Scientist: The target is a bacterial lactoylglutathione lyase, and the binder is an antibody Fv, numbered sequentially along each chain.

Target: MRILHTMLRVGNLDKSIVFYTQVLGMRLLRQKEYPQGRFTNAFLGYGPETKESALELTYNWGKNDYEIGTGFGHIAINVKDVYQATAAAKAMGVKITREAGPMNAGDTIVAFLKDPDGYEIELLSK

Starting design: VH: QVQLVQSGAEVKKPGASVKVSCETSGYTEEDSSRSWVRQAPGHGLEWMGWIYHVKGKANYAQKLQGRVTMTTDTSTSTAYMELRSLRSDDTAVYYCARGRHNSPQQHYWGQGTLVTVSS VL: DIQMTQSPSSVSASVGDRVTITCRASQGIQFDLAWFQHKPGKAPKLLIYAILMLKSGVPSRFSGSGSGTDFTLTISSLQPEDFATYYCQQRDNNLRTFGQGTRLEIK

Backbone model:
Amino acid sequence: MRILHTMLRVGNLDKSIVFYTQVLGMRLLRQKEYPQGRFTNAFLGYGPETKESALELTYNWGKNDYEIGTGFGHIAINVKDVYQATAAAKAMGVKITREAGPMNAGDTIVAFLKDPDGYEIELLSK
Amino acid sequence: QVQLVQSGAEVKKPGASVKVSCETSGYTEEDSSRSWVRQAPGHGLEWMGWIYHVKGKANYAQKLQGRVTMTTDTSTSTAYMELRSLRSDDTAVYYCARGRHNSPQQHYWGQGTLVTVSS
Amino acid sequence: DIQMTQSPSSVSASVGDRVTITCRASQGIQFDLAWFQHKPGKAPKLLIYAILMLKSGVPSRFSGSGSGTDFTLTISSLQPEDFATYYCQQRDNNLRTFGQGTRLEIK
């Protein structure tokens, strides 16, 4: 068993695709419109879906805002250099919710940023 | 094929009001936004405001606050822009625009409506 | 208020030339920047949205780039139908702002 994808509902699909491809280095794997259901989804990732999990972005037509609630945490992305990745994101105007630095309980360098809809993304290096 | 058809040209005197209509054909979805943009002779494009079709909430350019009202009629797929207390510098071509169902972009534009304000 | 400043205000070029037009925002914007083409007597035409996304039907010679406050529209090989005025528009909040326009003229 493996996770195929995680889905996020987004208010502006094209803005979100640009964020995940340009800031986080993902590729757009596939995108499809579903007129009967009145939604569009896009799948992004770092490799083929047969081997690697994807991020699904779902745009419900005409819905631009969502309440994330208190139950969602974050999606974690492995990066080579957390300081460099965070600085690059900041230069692109991305909101940084925690600057790059060590975690209180260890030596792991982490940073947190928000995507266009306010979903938190954790950057760390393994 | 989505087409936006606007009402015809109008000539108004200062202090009057004008209401421009914009009807969408070839489109069945009612939950996108409508935008209004104008261009005065010799000037660039000026954004006037936008309205969500479903919820009727509008956002207007600050300089037009109090003089403009944007509405929609979902039964006819028609958007309206009313500009009150007309001045000579309101002489312009007025455009409506709307996004695609997968993006709130200004993908589709009406043909424009010339409004002339003269004494 | 986010102000958009385009440069140059006009450019003279020949068919086949590579043309770049820049747009600067008065404060940082995230990703929701568009480019429009406008010819006299016609409605404005969306070319590029979300900085770099080409609208369907727009020729691939048009491209967009940039981030933060600085953005660029590029026409890689100018065609006769490309002579027009070009506008950037920021759309990062509930308000939208056009740049003042860049007029592209035949040399």

Where does the antibody sit?

Colleague: Every structure and binding outcome here comes from prediction, with nothing measured. The light chain lies along a target helix bearing D14, K15 and V18. The heavy chain reaches target strand residues E33, R38, T40 and Y59 and the loop from W61 to N64. Each candidate is built on and compared with the template, the best design so far.

Scientist: What does light-chain K55Q+D92Y do?

Colleague: It is predicted to be severely damaging, with no reliable placement of the antibody. In the template, light-chain K55 has no lasting contact, whereas D92 in CDR-L3 forms a salt bridge with target K15. Losing that charge pair is a plausible cause, though the substitutions come together.

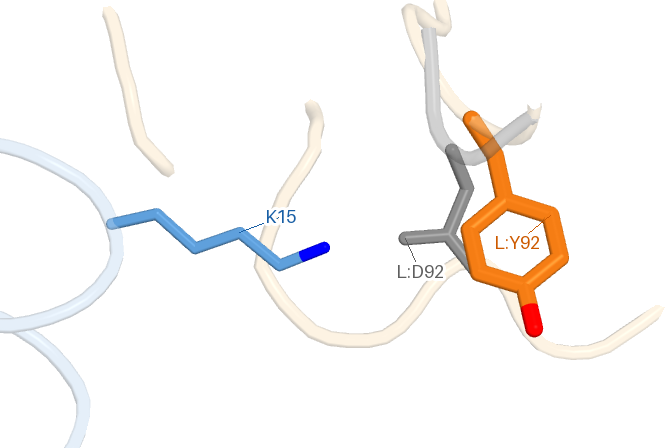
Light-chain D92Y beside target K15, with the old side chain gray, the new one orange and target residues blue. The close-ups each come from a single predicted structure, whose polar contacts are dashed; the text counts only contacts that most of the models share.

Scientist: And light-chain F31V?

Colleague: This too is predicted to be very damaging. Light-chain F31 in CDR-L1 rests against target V18, F19, V23 and V94. Valine is probably too short to span that hydrophobic patch, and no convincing pose emerges.

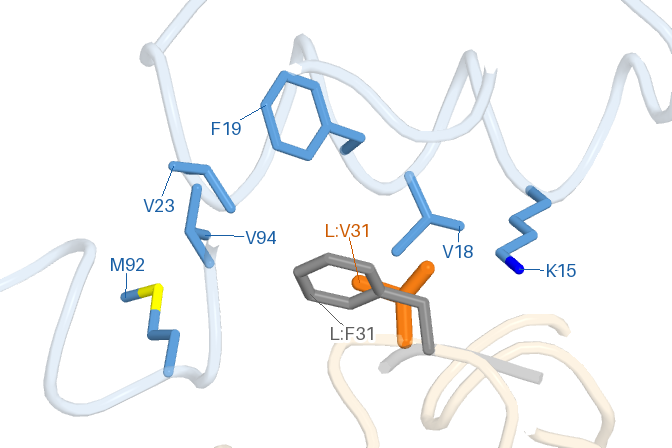
Light-chain F31V among target V18, F19, V23 and V94.

Scientist: How about heavy-chain N102S with light-chain F31W+D92N?

Colleague: The combination is predicted to be strongly damaging, leaving the pose uncertain. It alters heavy-chain N102, which lies against target T40 and Y59, enlarges the ring at the hydrophobic patch and removes the charge facing target K15. Any of these could matter.

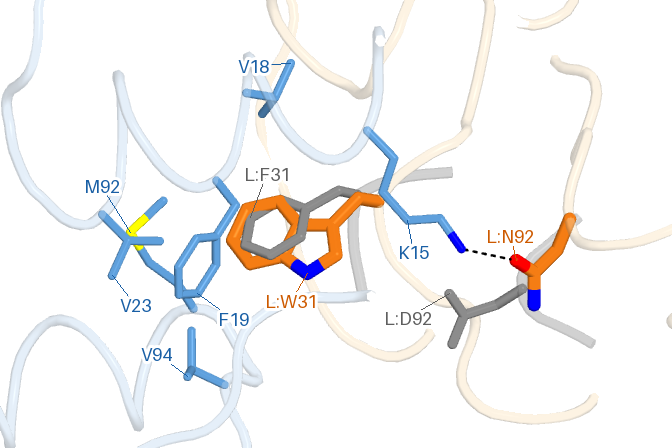
Light-chain F31W+D92N near target K15, V18, F19 and V94.

Scientist: What about heavy-chain P104N with light-chain K55Q?

Colleague: They are predicted to be tolerated, a neutral result that leaves the template unchanged. Heavy-chain P104 only grazes target N12, and neither new residue holds a contact. Heavy-chain H101 loses its backbone hydrogen bond to target Y59, and light-chain L52 leaves target V18, without evident cost.

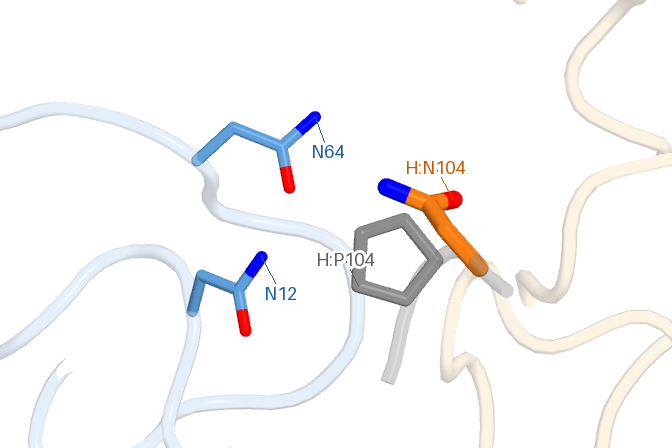
Heavy-chain P104N with target N12 and N64.

Scientist: And light-chain D92Y alone?

Colleague: By itself it is predicted to be severely damaging, enough to account for the first candidate. A bulky, neutral tyrosine cannot replace the salt bridge to target K15, which may be why no dependable pose remains.

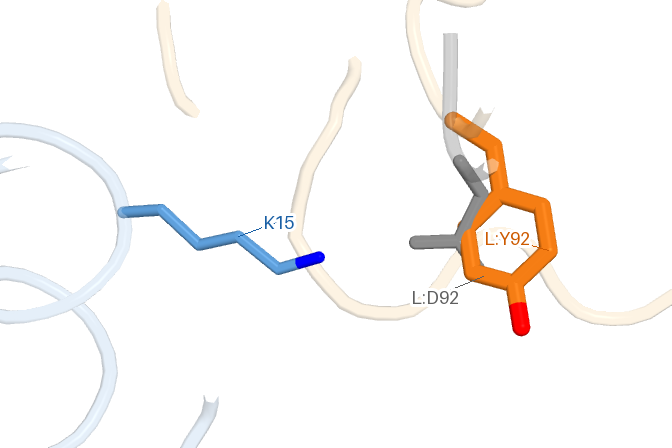
Light-chain D92Y next to target K15.

Scientist: What happens with heavy-chain H101V+N102D?

Colleague: The prediction is highly damaging, with placement unresolved. In the template's CDR-H3, H101 hydrogen-bonds to target E33 and nestles against target E33 and W61. Valine lacks both ring and polar nitrogens, while aspartate brings charge near target T40 and Y59. Their effects cannot be separated.

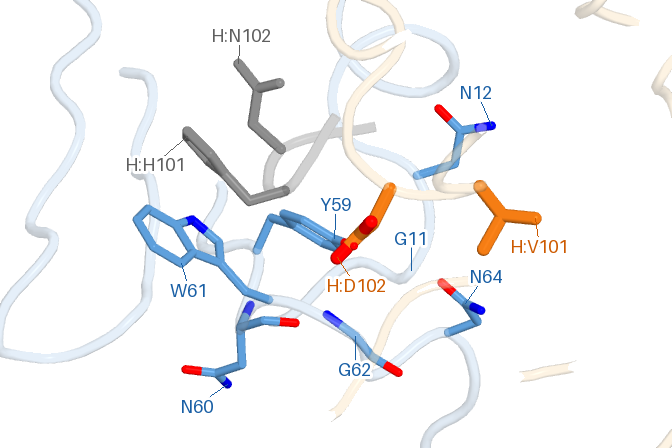
Heavy-chain H101V+N102D laid onto the earlier pose, near target Y59, W61 and G62.

Scientist: Take heavy-chain S33G+Y52N with light-chain D92Y.

Colleague: That is predicted to be damaging, again without a trustworthy pose. Heavy-chain S33 has no regular partner, but heavy-chain Y52 touches and hydrogen-bonds to target N64, and the acid facing target K15 is gone. The contacts don't explain why this fares less badly than light-chain D92Y alone.

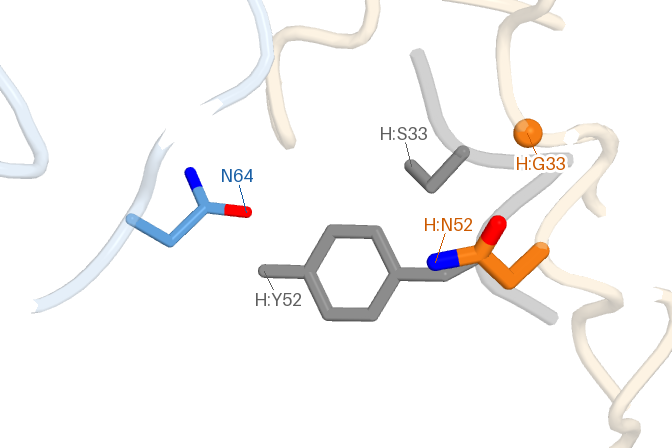
Heavy-chain S33G+Y52N with target N64.

Scientist: And heavy-chain R100E+N102P with light-chain F31Y?

Colleague: Together they are predicted to be very damaging, and the pose is doubtful. Heavy-chain R100 pairs with target E33, which glutamate would likely repel. Proline may also constrain CDR-H3, and tyrosine adds a hydroxyl at the hydrophobic patch.

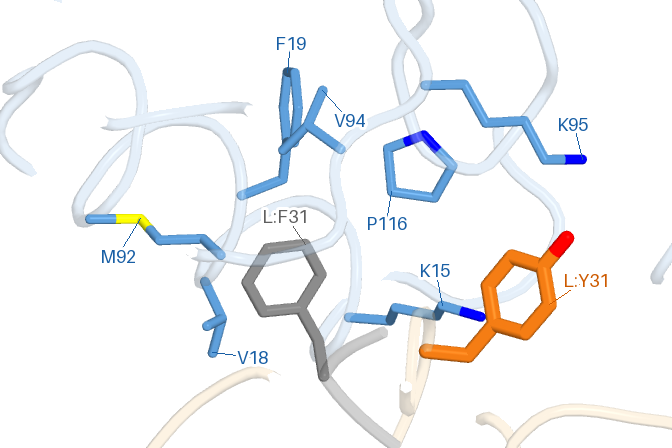
Light-chain F31Y laid onto the earlier pose, near target V18, F19 and V94.

Scientist: How does heavy-chain N102S+Q105S fare?

Colleague: It is predicted to be damaging, with no secure placement. Heavy-chain Q105 merely brushes target N12, so shortening heavy-chain N102 against target T40 and Y59 seems the likelier cause, though it isn't isolated.

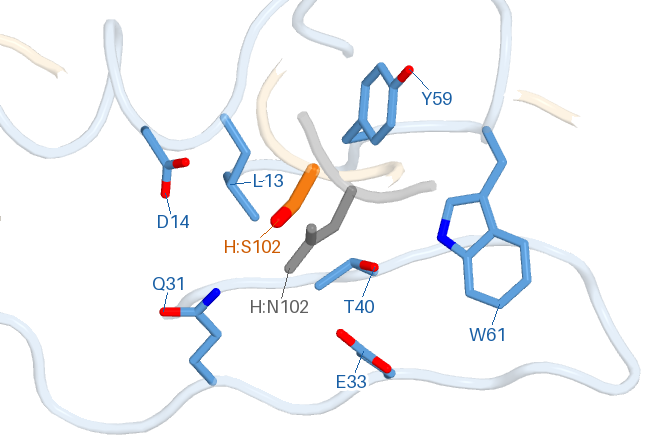
Heavy-chain N102S near target E33, T40, Y59 and W61.

Scientist: What of light-chain N94K?

Colleague: This substitution is predicted to be tolerated, making little difference, so the starting design remains the template. Neither side chain engages the target consistently. Heavy-chain Y52 switches its hydrogen bond from target N64 to the target G62 backbone, and heavy-chain E30 meets target R38.

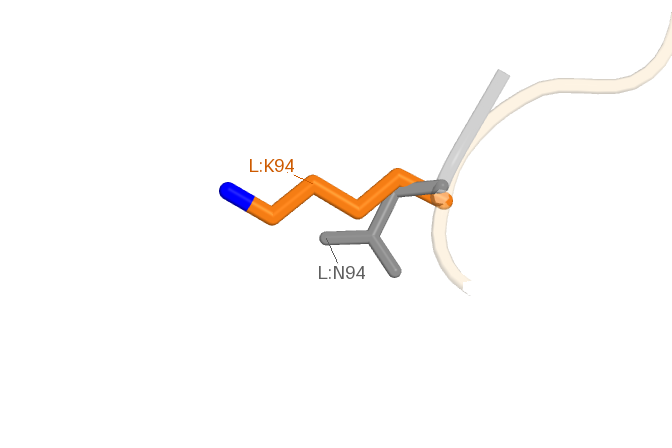
Light-chain N94K, with no target residue close enough to draw.

Scientist: And heavy-chain Y52F+Q105N with light-chain Y49D?

Colleague: This set is predicted to be advantageous and becomes the template. Heavy-chain F52 still touches target N64, minus the hydrogen bond, and heavy-chain N105 only skims target N12. In the light-chain framework, D49 replaces packing against target D14 with a nearby like charge, normally unfavorable.

The backbone of heavy-chain H101 now hydrogen-bonds to target T40 and W61 instead of Y59, and that of heavy-chain N102 to target L13. This may offset heavy-chain R100 losing target E33 and light-chain F31 losing target F19, but no single substitution earns the credit.

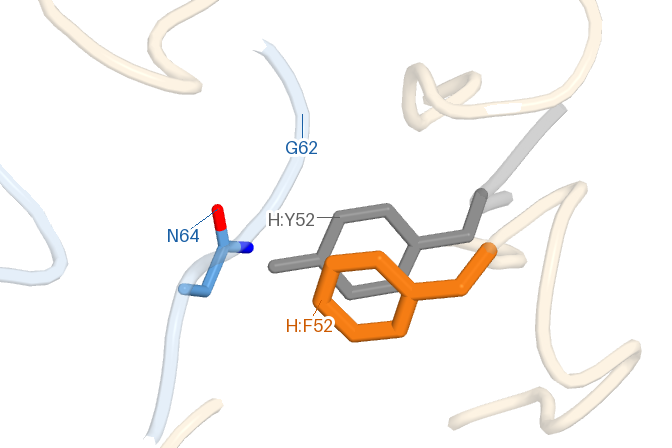
Heavy-chain Y52F beside target G62 and N64.

Scientist: What does heavy-chain F52H do there?

Colleague: It is predicted to be strongly advantageous and is carried forward. This CDR-H2 position gives up target N64 and has no steady partner, so the benefit looks indirect. Heavy-chain R100 regains its salt bridge to target E33, and the heavy-chain H101 backbone bonds to target Y59 and G62, while the backbone bonds just gained disappear. Perhaps the smaller ring lets CDR-H3 settle differently.

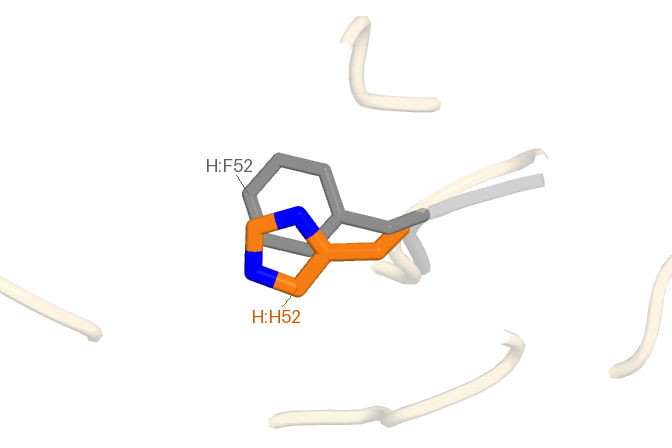
Heavy-chain F52H, with the old binder laid onto the new pose and no target residue close enough to draw.

Scientist: How about heavy-chain H101R with light-chain Q30D?

Colleague: The pair is predicted to be severely damaging. Arginine forms a salt bridge with target E33, and light-chain D30 trades packing against target G93 for a bridge to target K15. However, the backbone bonds at heavy-chain 101 move from target Y59 and G62 to T40 and W61, and light-chain A50 leaves target D14. Fit may matter more than added charge pairs.

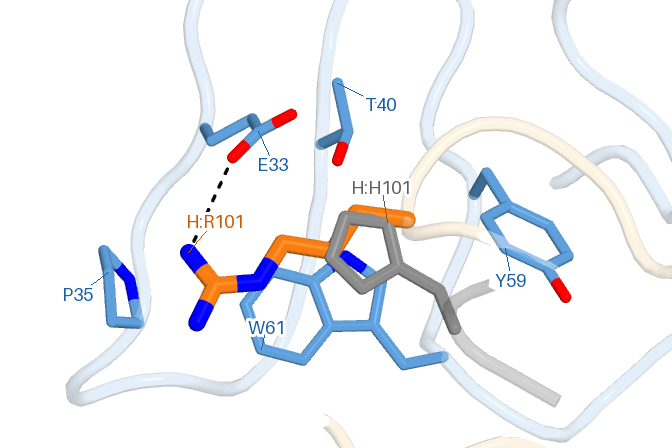
Heavy-chain H101R among target E33, T40, Y59 and W61.

Scientist: And heavy-chain N102I?

Colleague: It is predicted to be highly damaging. The asparagine only brushes target R38, Y59, G62 and N64. Isoleucine gains a backbone bond to target Y59, but heavy-chain H101 loses its bond to target G62, suggesting that a branched hydrophobic residue disturbs the loop.

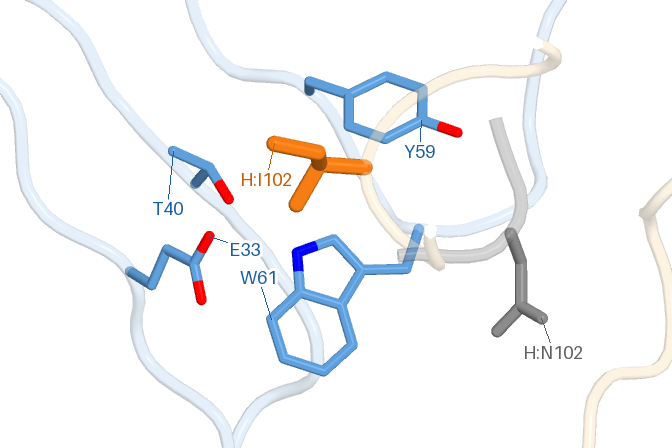
Heavy-chain N102I near target T40, Y59 and W61, with the old binder laid onto the new pose.

Scientist: Consider heavy-chain S32Y+H101R with light-chain M53L.

Colleague: That candidate is predicted to be very damaging, and the pose shifts. Heavy-chain Y32 reaches target W61 where serine had no steady contact, and heavy-chain R101 again bridges to target E33 with rearranged backbone bonds. Heavy-chain R100 loses that acid, while light-chain L53 keeps target D14 but drops I17 and V18. Either loss could contribute.

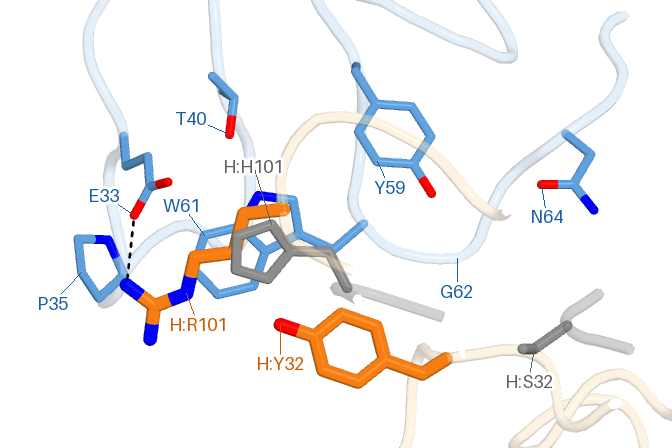
Heavy-chain S32Y+H101R near target E33, Y59, W61 and G62.

Scientist: What about heavy-chain E30T+P104N?

Colleague: These are predicted to be advantageous and join the template. Heavy-chain position 30 has no lasting contact before or after, and 104 just grazes target N64 in both, so the contacts don't explain the gain.

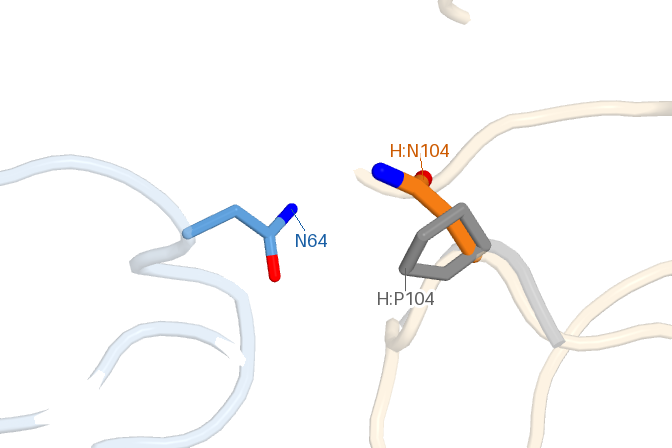
Heavy-chain P104N beside target N64.

Scientist: Which design is best overall?

Colleague: That last template, predicted to be far better than the start, with a confidently modelled interface. It carries heavy-chain E30T+Y52H+P104N+Q105N and light-chain Y49D.

Final design: VH: QVQLVQSGAEVKKPGASVKVSCETSGYTETDSSRSWVRQAPGHGLEWMGWIHHVKGKANYAQKLQGRVTMTTDTSTSTAYMELRSLRSDDTAVYYCARGRHNSNNQHYWGQGTLVTVSS VL: DIQMTQSPSSVSASVGDRVTITCRASQGIQFDLAWFQHKPGKAPKLLIDAILMLKSGVPSRFSGSGSGTDFTLTISSLQPEDFATYYCQQRDNNLRTFGQGTRLEIK

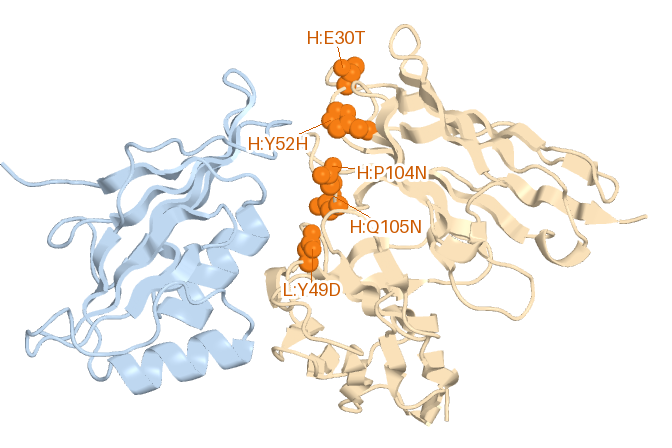
The whole final complex, target pale blue and binder pale orange, with side chains differing from the start as orange spheres.

Scientist: So what does this target want from a binder?

Colleague: The predictions favor arginine at heavy-chain 100 opposite target E33, histidine at 101 against target E33 and W61 with backbone bonds to Y59 and G62, and asparagine at 102. Histidine suits heavy-chain 52, apparently indirectly.

They also favor light-chain F31 on target V18, V23 and V94, with hydrophobic light-chain L52 and M53 along the helix. Light-chain D92 is worth keeping, although light-chain D32 is the final partner of target K15. Further salt bridges join heavy-chain E29 to target R38 and light-chain K55 to target D14.

The clearest substitutions to avoid are light-chain F31V, light-chain D92Y and heavy-chain N102I. Replacing heavy-chain R100 or H101 also looks unfavorable, though that evidence comes only from combinations.